A phenylalanine sits on a β-strand of a translation elongation factor-like protein from Candidatus Niyogibacteria, just before the chain turns into a short loop. Its ring, with a histidine and some small hydrophobic side chains nearby, marks the site that this 94-residue helical minibinder is modelled against.

The target, which may be one domain of the protein: MAKDKPLGKVSHYFDKAMVAVIKLDGGLKVGDEVKFVKGEEEFSQTIDSMQIEHESIKSAKKGQETAVKVNQPAREGTLVYKA

The starting binder: PEEYAEDLEELVEKIEKVEQSKEMKEAKKDLKKIVKLLKKGKKVSKKEVIKAIKKVIKKNVKNIKEGKFGKKGRRVIKYVLFLLHHILEVLENQ

In silico complex, binder last:
Amino acid sequence: MAKDKPLGKVSHYFDKAMVAVIKLDGGLKVGDEVKFVKGEEEFSQTIDSMQIEHESIKSAKKGQETAVKVNQPAREGTLVYKA
Amino acid sequence: PEEYAEDLEELVEKIEKVEQSKEMKEAKKDLKKIVKLLKKGKKVSKKEVIKAIKKVIKKNVKNIKEGKFGKKGRRVIKYVLFLLHHILEVLENQ
């Protein structure tokens, strides 16, 4: 069965802030719904905000890292899929 | 935001694992100062904490633009900037 290619992968997770830094392999925009998957755990959410380094952004593309606020833990290694 | 000190301390540990340039050593010192301020909680003014964070962000954005960090150092400093910006937003929206 063909599996969807991940949109990206969490490269770092700030546990107390609940912010995940995602290394992107595809485009992502504020308003997109995504699914975070690691092992048997998964959850979906809408992306409400994104930033690069110290600036808020509305979209990011392949090769960029973006920080997003997450509703559940998304530790390093979590895969991100377009939902 | 006192709990965000733990996220910052994790980044300090990452800094210690990369090449220790003058700018990286200064960033480590600056981060430790911010950790101390965050741990003080309501004993220090929110305005003072915001000012300290903005100063560190500005300095290290400049250092990145000037190529002051190696590849691994730049990556860690980018994580620092992601976290500091988040903390700043939280403090400014309280």
């Amino acid at each position: 069965m063909a599996k969807d290619k991940p949109l990206g992968k969490v490269s770092h997770y700030f546990d107390k802030a609940m912010v995940a830094v995602i290394k992107l392999d595809g485009g992502l925009k504020v308003g997109d719904e995504v699914k975070f998957v690691k092992g048997e755990e998964e959850f979906s959410q809408t992306i409400d905000s994104m930033q690069i380094e110290h600036e808020s952004i509305k979209s990011a593309k392949k090769g960029q890292e973006t920080a997003v606020k997450v509703n559940q833990p998304a530790r390093e290694g979590t895969l991100v899929y377009k939902a | 935001p006192e709990e965000y000190a733990e996220d910052l301390e994790e980044l300090v540990e990452k800094i210690e694992k990369v090449e220790q340039s003058k700018e990286m050593k200064e960033a480590k010192k600056d981060l430790k100062k911010i950790v101390k301020l965050l741990k003080k909680g309501k004993k220090v003014s929110k305005k003072e904490v915001i000012k300290a964070i903005k100063k560190v962000i500005k300095k290290n954005v400049k250092n990145i633009k000037e190529g002051k960090f190696g590849k691994k150092g730049r990556r860690v400093i980018k994580y620092v900037l992601f976290l500091l910006h988040h903390i700043l937003e939280v403090l400014e929206n309280q």

Every structure and outcome here is computed, and none is measured. The binder meets the target mainly through helices 1 and 4. Each step makes several swaps in the reference, the best design so far, so no single swap can be assigned the result with certainty.

## Step 1: Helix 4 and the N-terminus

With p.Glu3His, p.Phe82Gln, p.Leu83Ala and p.His85Asn, the design ranks worse than the start. Gln82 keeps the backbone hydrogen bonds of Phe82, but brings a polar amide up to the target's Val21 and Ala67. Ala83 still meets target Phe14, with less side chain to offer. His3 and Asn85 keep their predecessors' contacts, so thinner hydrophobic cover is a plausible cause.

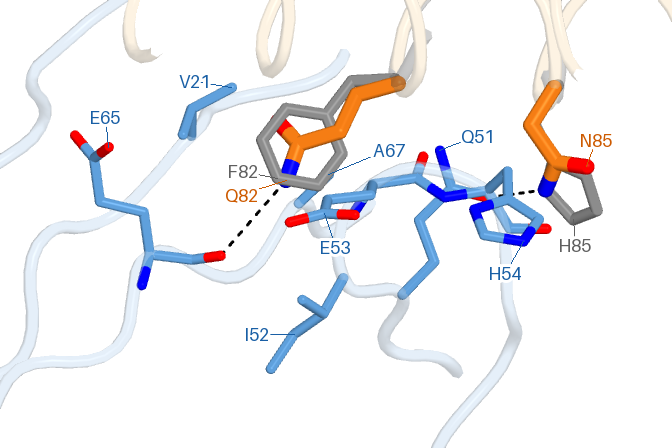
The swaps p.Phe82Gln and p.His85Asn near target Val21, Gln51, His54 and Ala67, with old side chains gray, new ones orange and target residues blue. Only one of the repeated predictions is pictured each time, with dashes for its possible hydrogen bonds; a bond that most other predictions lack is treated as absent in the text.

## Step 2: Facing the loop

The combination p.Glu3Arg, p.Asp7Ser and p.Leu83Met ranks far worse. Binder Asp7 hydrogen-bonds to the backbone of target Asp15, Lys16 and Ala17, a natural job for a carboxylate. The shorter Ser7 only grazes that loop, and binder Glu6 loses its salt bridge to target Lys16. Met83 adds contact with target Ala17, evidently too little to compensate.

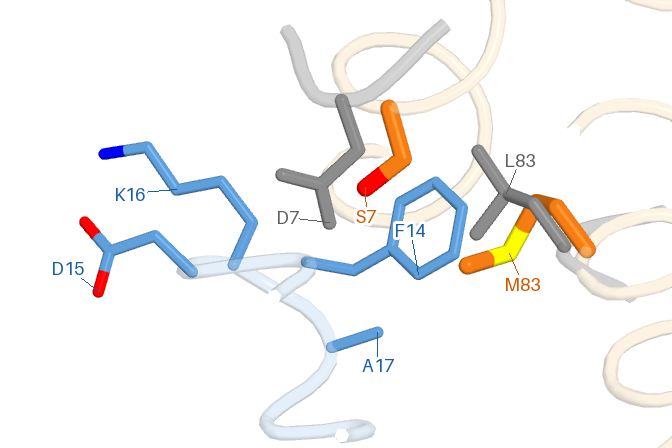
The swaps p.Asp7Ser and p.Leu83Met beside target Phe14, Asp15, Lys16 and Ala17.

## Step 3: Along helix 1

After p.Tyr4Phe, p.Asp7Gly, p.Leu11Gln and p.Lys14Tyr, the binder is far less likely to bind, by the model. It cannot be placed reliably, so the new contacts are unknown. Glycine removes the carboxylate that held the target's loop, and glutamine replaces a leucine that lay against target Phe14. Either could matter.

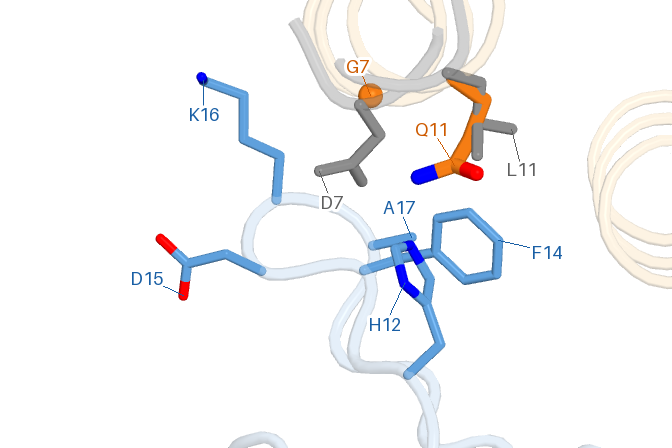
The swaps p.Asp7Gly and p.Leu11Gln with target His12, Phe14 and Lys16.

## Step 4: Swaps in three helices

Together, p.Glu3Leu, p.Leu11Glu, p.Val61Gln and p.Phe82Asn rank worse. Glu11 and Gln61 gain hydrogen bonds to the target's His12 and His54, respectively, but Asn82 gives up the contact Phe82 had with target Val21. As in step 1, an amide seems a poor match for this hydrophobic spot.

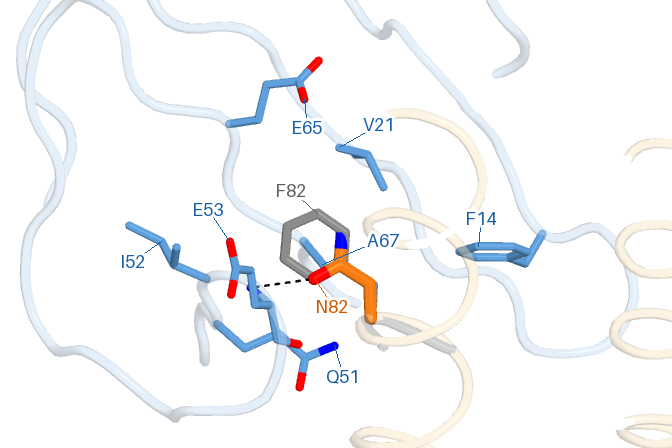
The swap p.Phe82Asn among target Val21, Gln51, Glu53 and Ala67.

## Step 5: Two isoleucines

The pair p.Phe82Ile and p.Leu83Ile ranks better and becomes the reference. Ile82 keeps the backbone hydrogen bonds and the contacts with target Val21, Glu53 and Ala67. It no longer rests against target Gln51 and Ile52, but now reaches Phe14, which Ile83 also touches. Compact, branched side chains may fit around that ring more snugly.

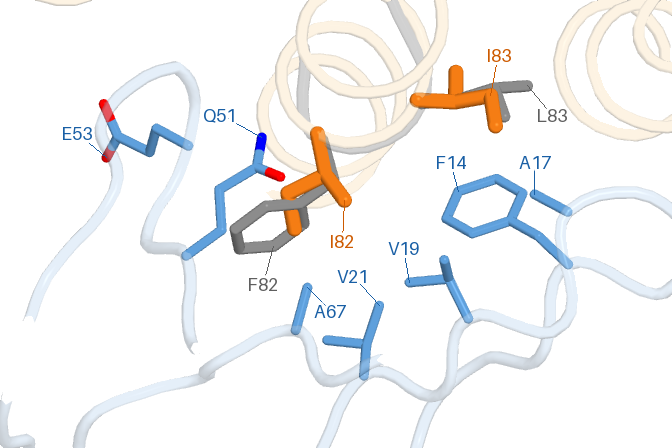
The swaps p.Phe82Ile and p.Leu83Ile near target Phe14, Val21 and Ala67.

## Step 6: Both main helices

A design carrying p.Tyr4Arg, p.Glu10Asp, p.Ile83Val and p.Glu89Gln ranks far worse. Tyr4 lay against target Lys16 and Ala17, whereas Arg4 hardly reaches them, perhaps repelled by the lysine. Asp10 falls short of target His12, and Gln89 loses the hydrogen bond to target Ser56. Val83 still meets target Phe14, so the visible losses lie around the rim.

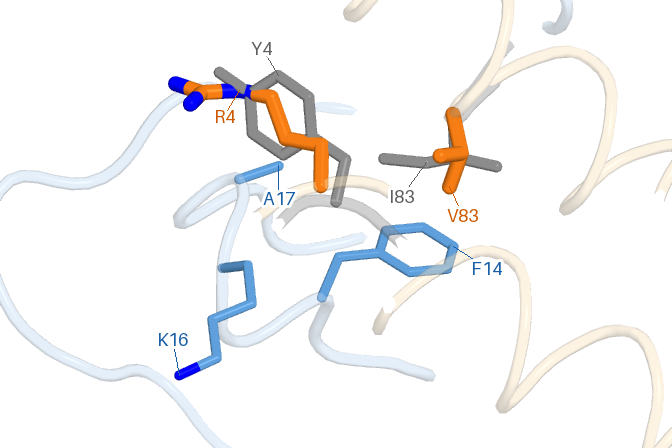
The swaps p.Tyr4Arg and p.Ile83Val with target Phe14, Lys16 and Ala17.

## Step 7: Positions 10, 14 and 83

The model rates p.Glu10Leu, p.Lys14His and p.Ile83Phe as far less likely to bind. Binder Glu10 and Lys14 both touched target His12, and neither replacement does so consistently. Phe83 extends to target Ala17, but its neighbour Ile82 comes away from the target's Phe14 and Ala67, which suggests crowding.

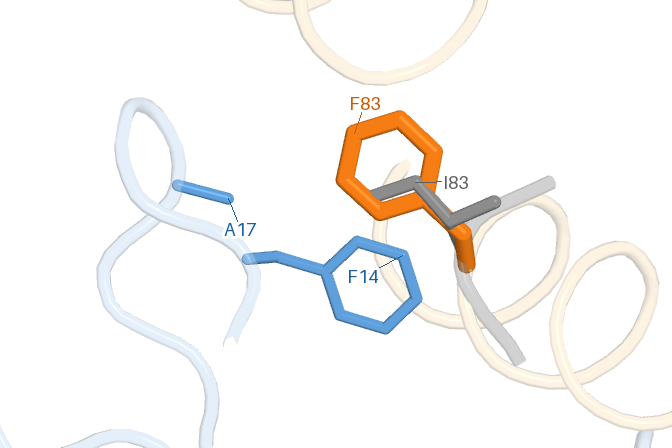
The swap p.Ile83Phe next to target Phe14 and Ala17.

## Step 8: Positions 7, 10 and 82

This variant, with p.Asp7Asn, p.Glu10Leu and p.Ile82Thr, ranks worse. Asn7 preserves much of the aspartate's hydrogen bonding to the target loop, while Leu10 again misses target His12. Thr82 is branched like isoleucine but smaller and more polar, and it loses target Val21, Glu53 and Ala67. Branching alone appears insufficient.

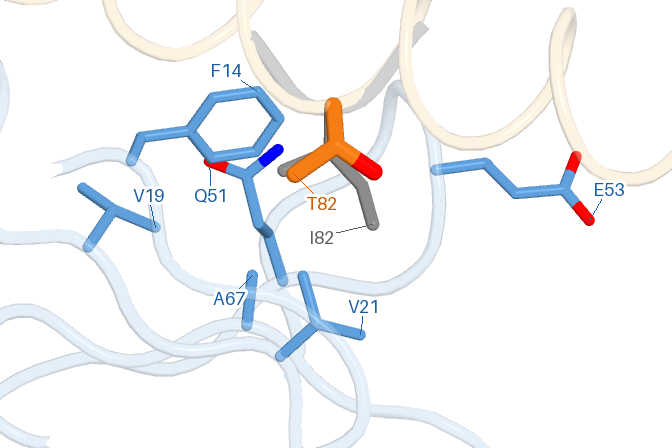
The swap p.Ile82Thr near target Phe14, Val21, Glu53 and Ala67.

## Step 9: Positions 11, 75 and 79

Making p.Leu11Ala, p.Arg75Phe and p.Tyr79Val leaves the design ranking far worse. Phe75 touches target Glu65 but cannot replace the arginine's salt bridge to it. Val79 lacks the tyrosine's hydrogen bonds to target Ser11 and Glu65, and Ala11 scarcely reaches target Phe14. The binder shifts, possibly because these anchors are gone.

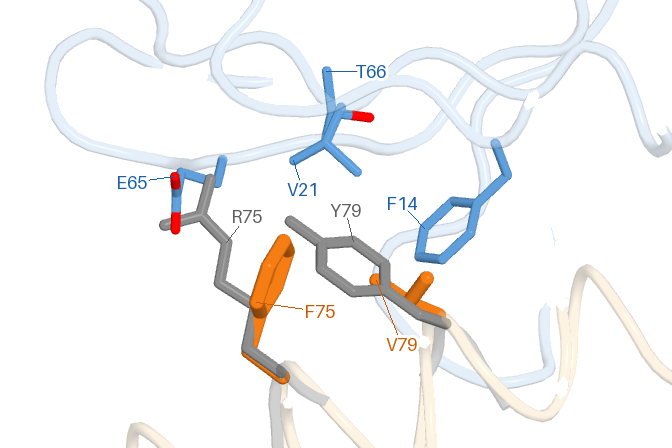
The swaps p.Tyr79Val and p.Arg75Phe by target Phe14, Val21 and Glu65, with the old binder laid onto the new pose.

## Step 10: An aspartate and an arginine

With p.Asp7Leu and p.Arg75Tyr, the ranking is far worse. The model finds no dependable placement, so any explanation rests on the old contacts. Leucine's side chain cannot hydrogen-bond to the target's loop, and tyrosine has no positive charge for target Glu65.

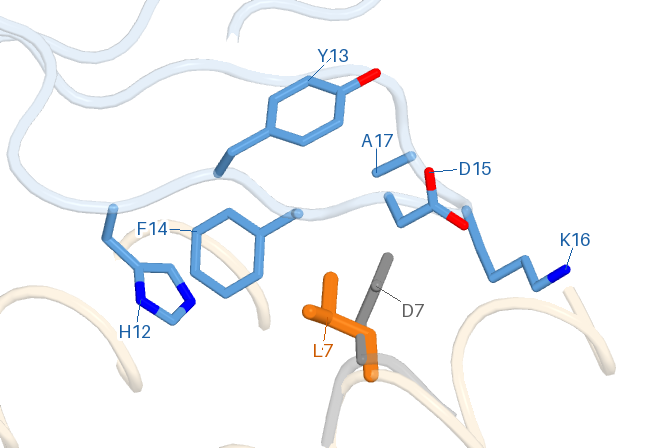
The swap p.Asp7Leu beside target Phe14 through Ala17, with the variant laid onto the earlier design's pose.

## Step 11: Charge and size in helix 1

The swaps p.Glu6Arg and p.Leu11Tyr make the design far less likely to bind, by the model. Again its position is uncertain. Arg6 puts a positive charge where glutamate paired with target Lys16, and tyrosine may be too bulky for the leucine's place against target Phe14.

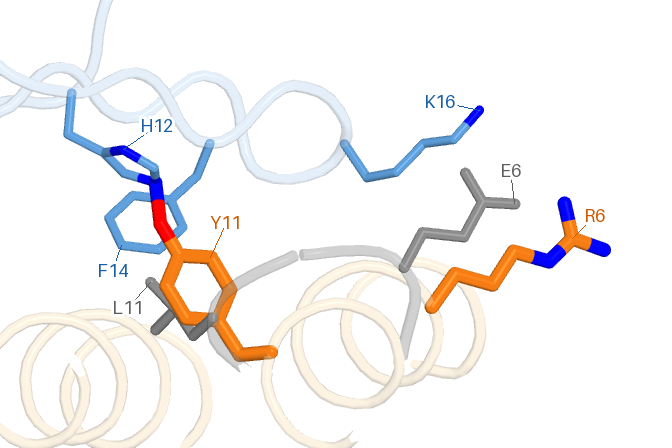
The swaps p.Leu11Tyr and p.Glu6Arg near target His12, Phe14 and Lys16.

## Step 12: Rings on helix 4

The trio p.Tyr79Trp, p.His85Asn and p.His86Phe ranks better, and all three carry forward. Trp79 keeps the tyrosine's contacts with target His12 and Val21 and its hydrogen bond to Glu65, while resting against Ser11 instead of hydrogen-bonding to it. Phe86 loses target Lys69 but gives Ala17 and Val19 a nonpolar partner. Asn85 still bonds to the backbone of target His54. Better hydrophobic cover is a reasonable explanation.

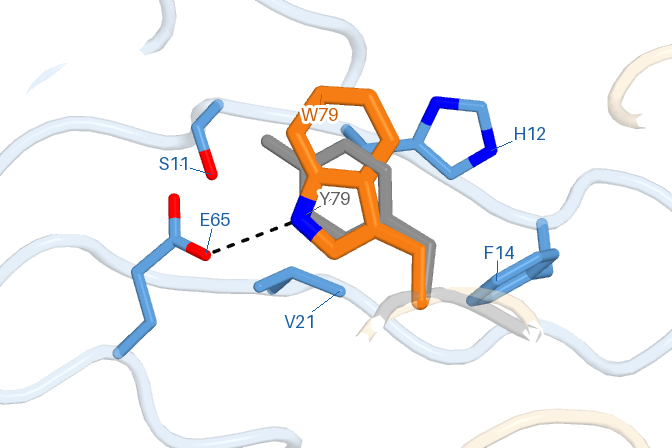
The swap p.Tyr79Trp with target Ser11, His12, Val21 and Glu65.

## Step 13: Revisiting earlier residues

Combining p.Lys25Glu, p.Trp79Tyr, p.Ile83Leu and p.Asn85His ranks far worse. Tyr79 lacks the tryptophan's contacts with target Ser11 and Glu65, and binder Glu10 and Leu11 slip off target His12. Leu83 and His85 hold their places, while position 25 stays off the interface. This fits a role for tryptophan without isolating it.

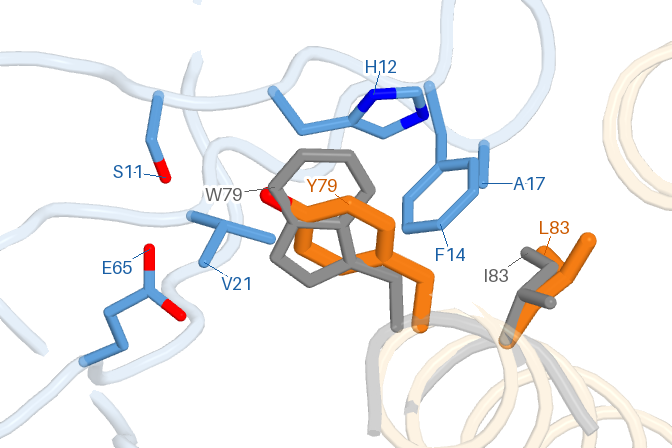
The swaps p.Trp79Tyr and p.Ile83Leu by target Ser11, His12, Phe14 and Glu65.

## Step 14: Mostly outside the interface

With p.Leu8Val, p.Ser45Pro, p.Lys72Arg and p.Lys78Arg, the design is more likely to bind, by the model, and takes over as the reference. Only Arg78 contacts the target steadily, keeping the lysine's salt bridge to Glu53. Binder Phe86 also picks up target Lys69. These small differences do not clearly explain the gain.

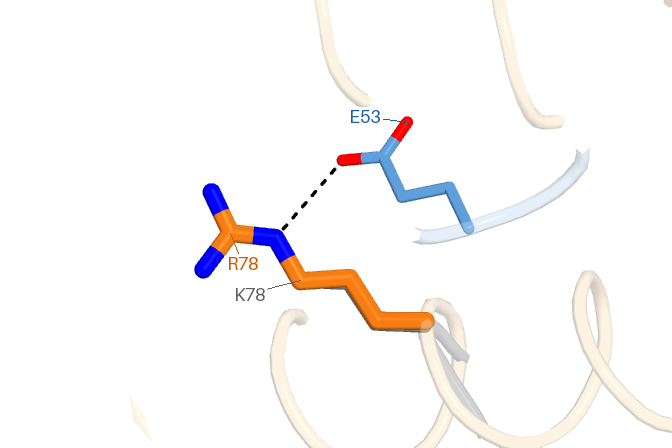
The swap p.Lys78Arg opposite target Glu53.

## Step 15: Two shorter side chains

The pair p.Glu3Asp and p.Arg75Ser ranks worse. Asp3 makes firmer contact with target Lys16, but Ser75 loses touch with the target. Arg75 sat close to the like charge of target Lys23 while forming a salt bridge to Glu65, and that attraction may outweigh the repulsion.

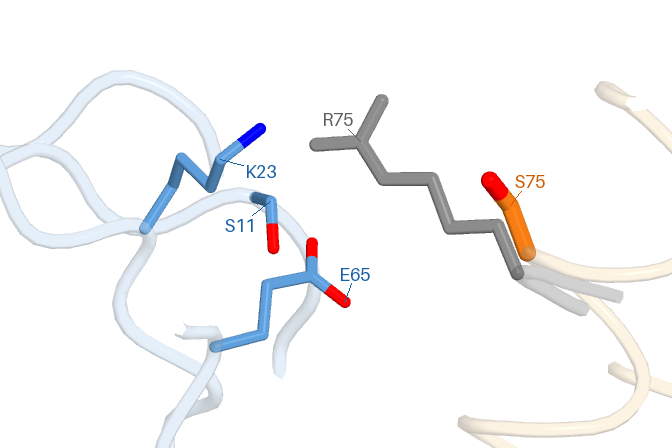
The swap p.Arg75Ser near target Ser11, Lys23 and Glu65.

## Step 16: Positions 4, 14 and 78

A far worse ranking follows p.Tyr4Asp, p.Lys14Tyr and p.Arg78Gln. Binder Tyr14 gains a hydrogen bond to target His12 and contact with target Phe14. However, Asp4 leaves the target's loop, Gln78 loses the salt bridge to target Glu53, and binder Glu6 parts from target Lys16. Those losses probably dominate.

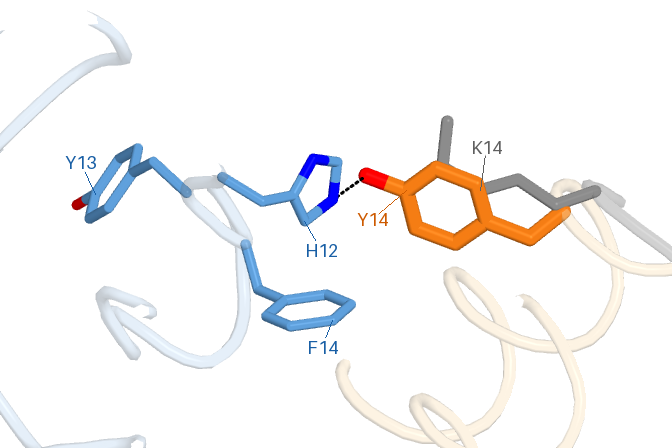
The swap p.Lys14Tyr beside target His12, Tyr13 and Phe14, with the old binder laid onto the new pose.

## Step 17: Moving the rings

The set p.Asp7Trp, p.Val61His, p.Trp79His and p.Phe86Val ranks far worse. Trp7 retains a backbone hydrogen bond to target Lys16 but loses those to Asp15 and Ala17, and binder Tyr4 and Glu6 come off the loop. His79 gives up target Val21 and Glu65, and Val86 only brushes target Val19. Several anchors seem to loosen together.

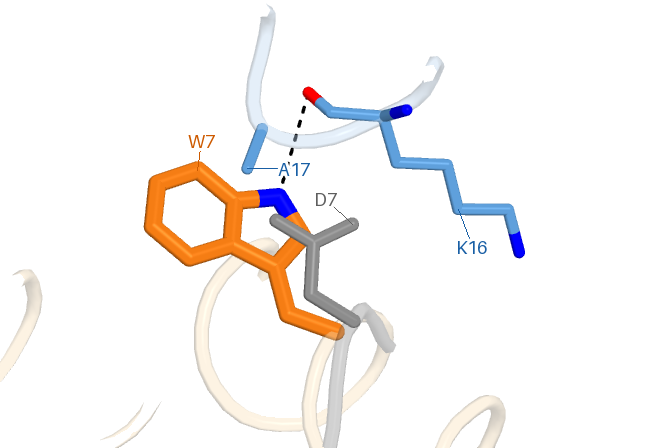
The swap p.Asp7Trp at target Lys16 and Ala17, with the old binder laid onto the new pose.

## Step 18: Positions 10, 11 and 75

By the model, p.Glu10Asp, p.Leu11Ala and p.Arg75Met leave the design far less likely to bind. Asp10 drops away from target His12, and Ala11 from both His12 and Phe14. Uncharged Met75 makes only faint contact with target Glu65. Side-chain reach and charge both appear to matter here.

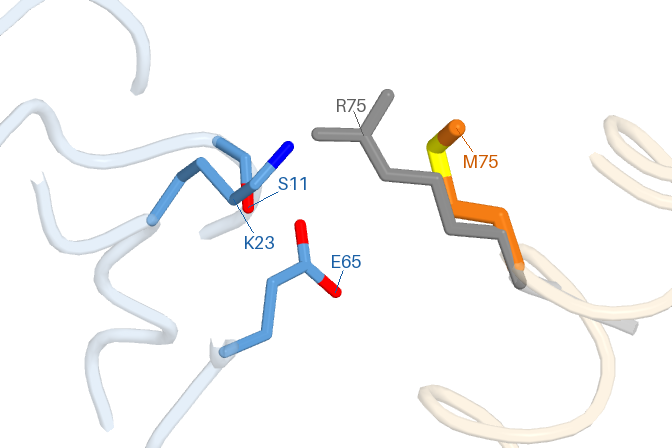
The swap p.Arg75Met with target Ser11, Lys23 and Glu65.

## What the target wants

The best design is the one from step 14, which also carries the swaps of steps 5 and 12. It ranks far better than the start, and its interface is predicted with confidence.

Its sequence: PEEYAEDVEELVEKIEKVEQSKEMKEAKKDLKKIVKLLKKGKKVPKKEVIKAIKKVIKKNVKNIKEGKFGKRGRRVIRWVLIILNFILEVLENQ

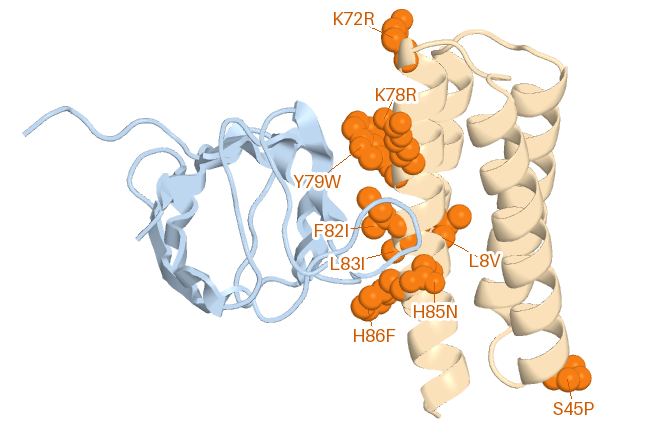
The final complex, with the target pale blue, the binder pale orange and side chains that differ from the start as orange spheres.

The predictions favor a hydrophobic core from the binder: Leu11, Ile82 and Ile83 around target Phe14, Trp79 over target His12 and Val21, and Phe86 over target Ala17 and Val19. At the target's loop, they favor Asp7 bonding to the backbone, with Tyr4 alongside. Around the rim, binder Glu10 and Lys14 reach target His12, and binder Glu6, Arg75 and Arg78 pair with target Lys16, Glu65 and Glu53, respectively.

With the caveat that swaps always came in groups, the predictions argue against polar side chains at binder position 82, small ones at 11 or 79, a bulky ring at 83, replacing Asp7, and removing the charges that form those salt bridges.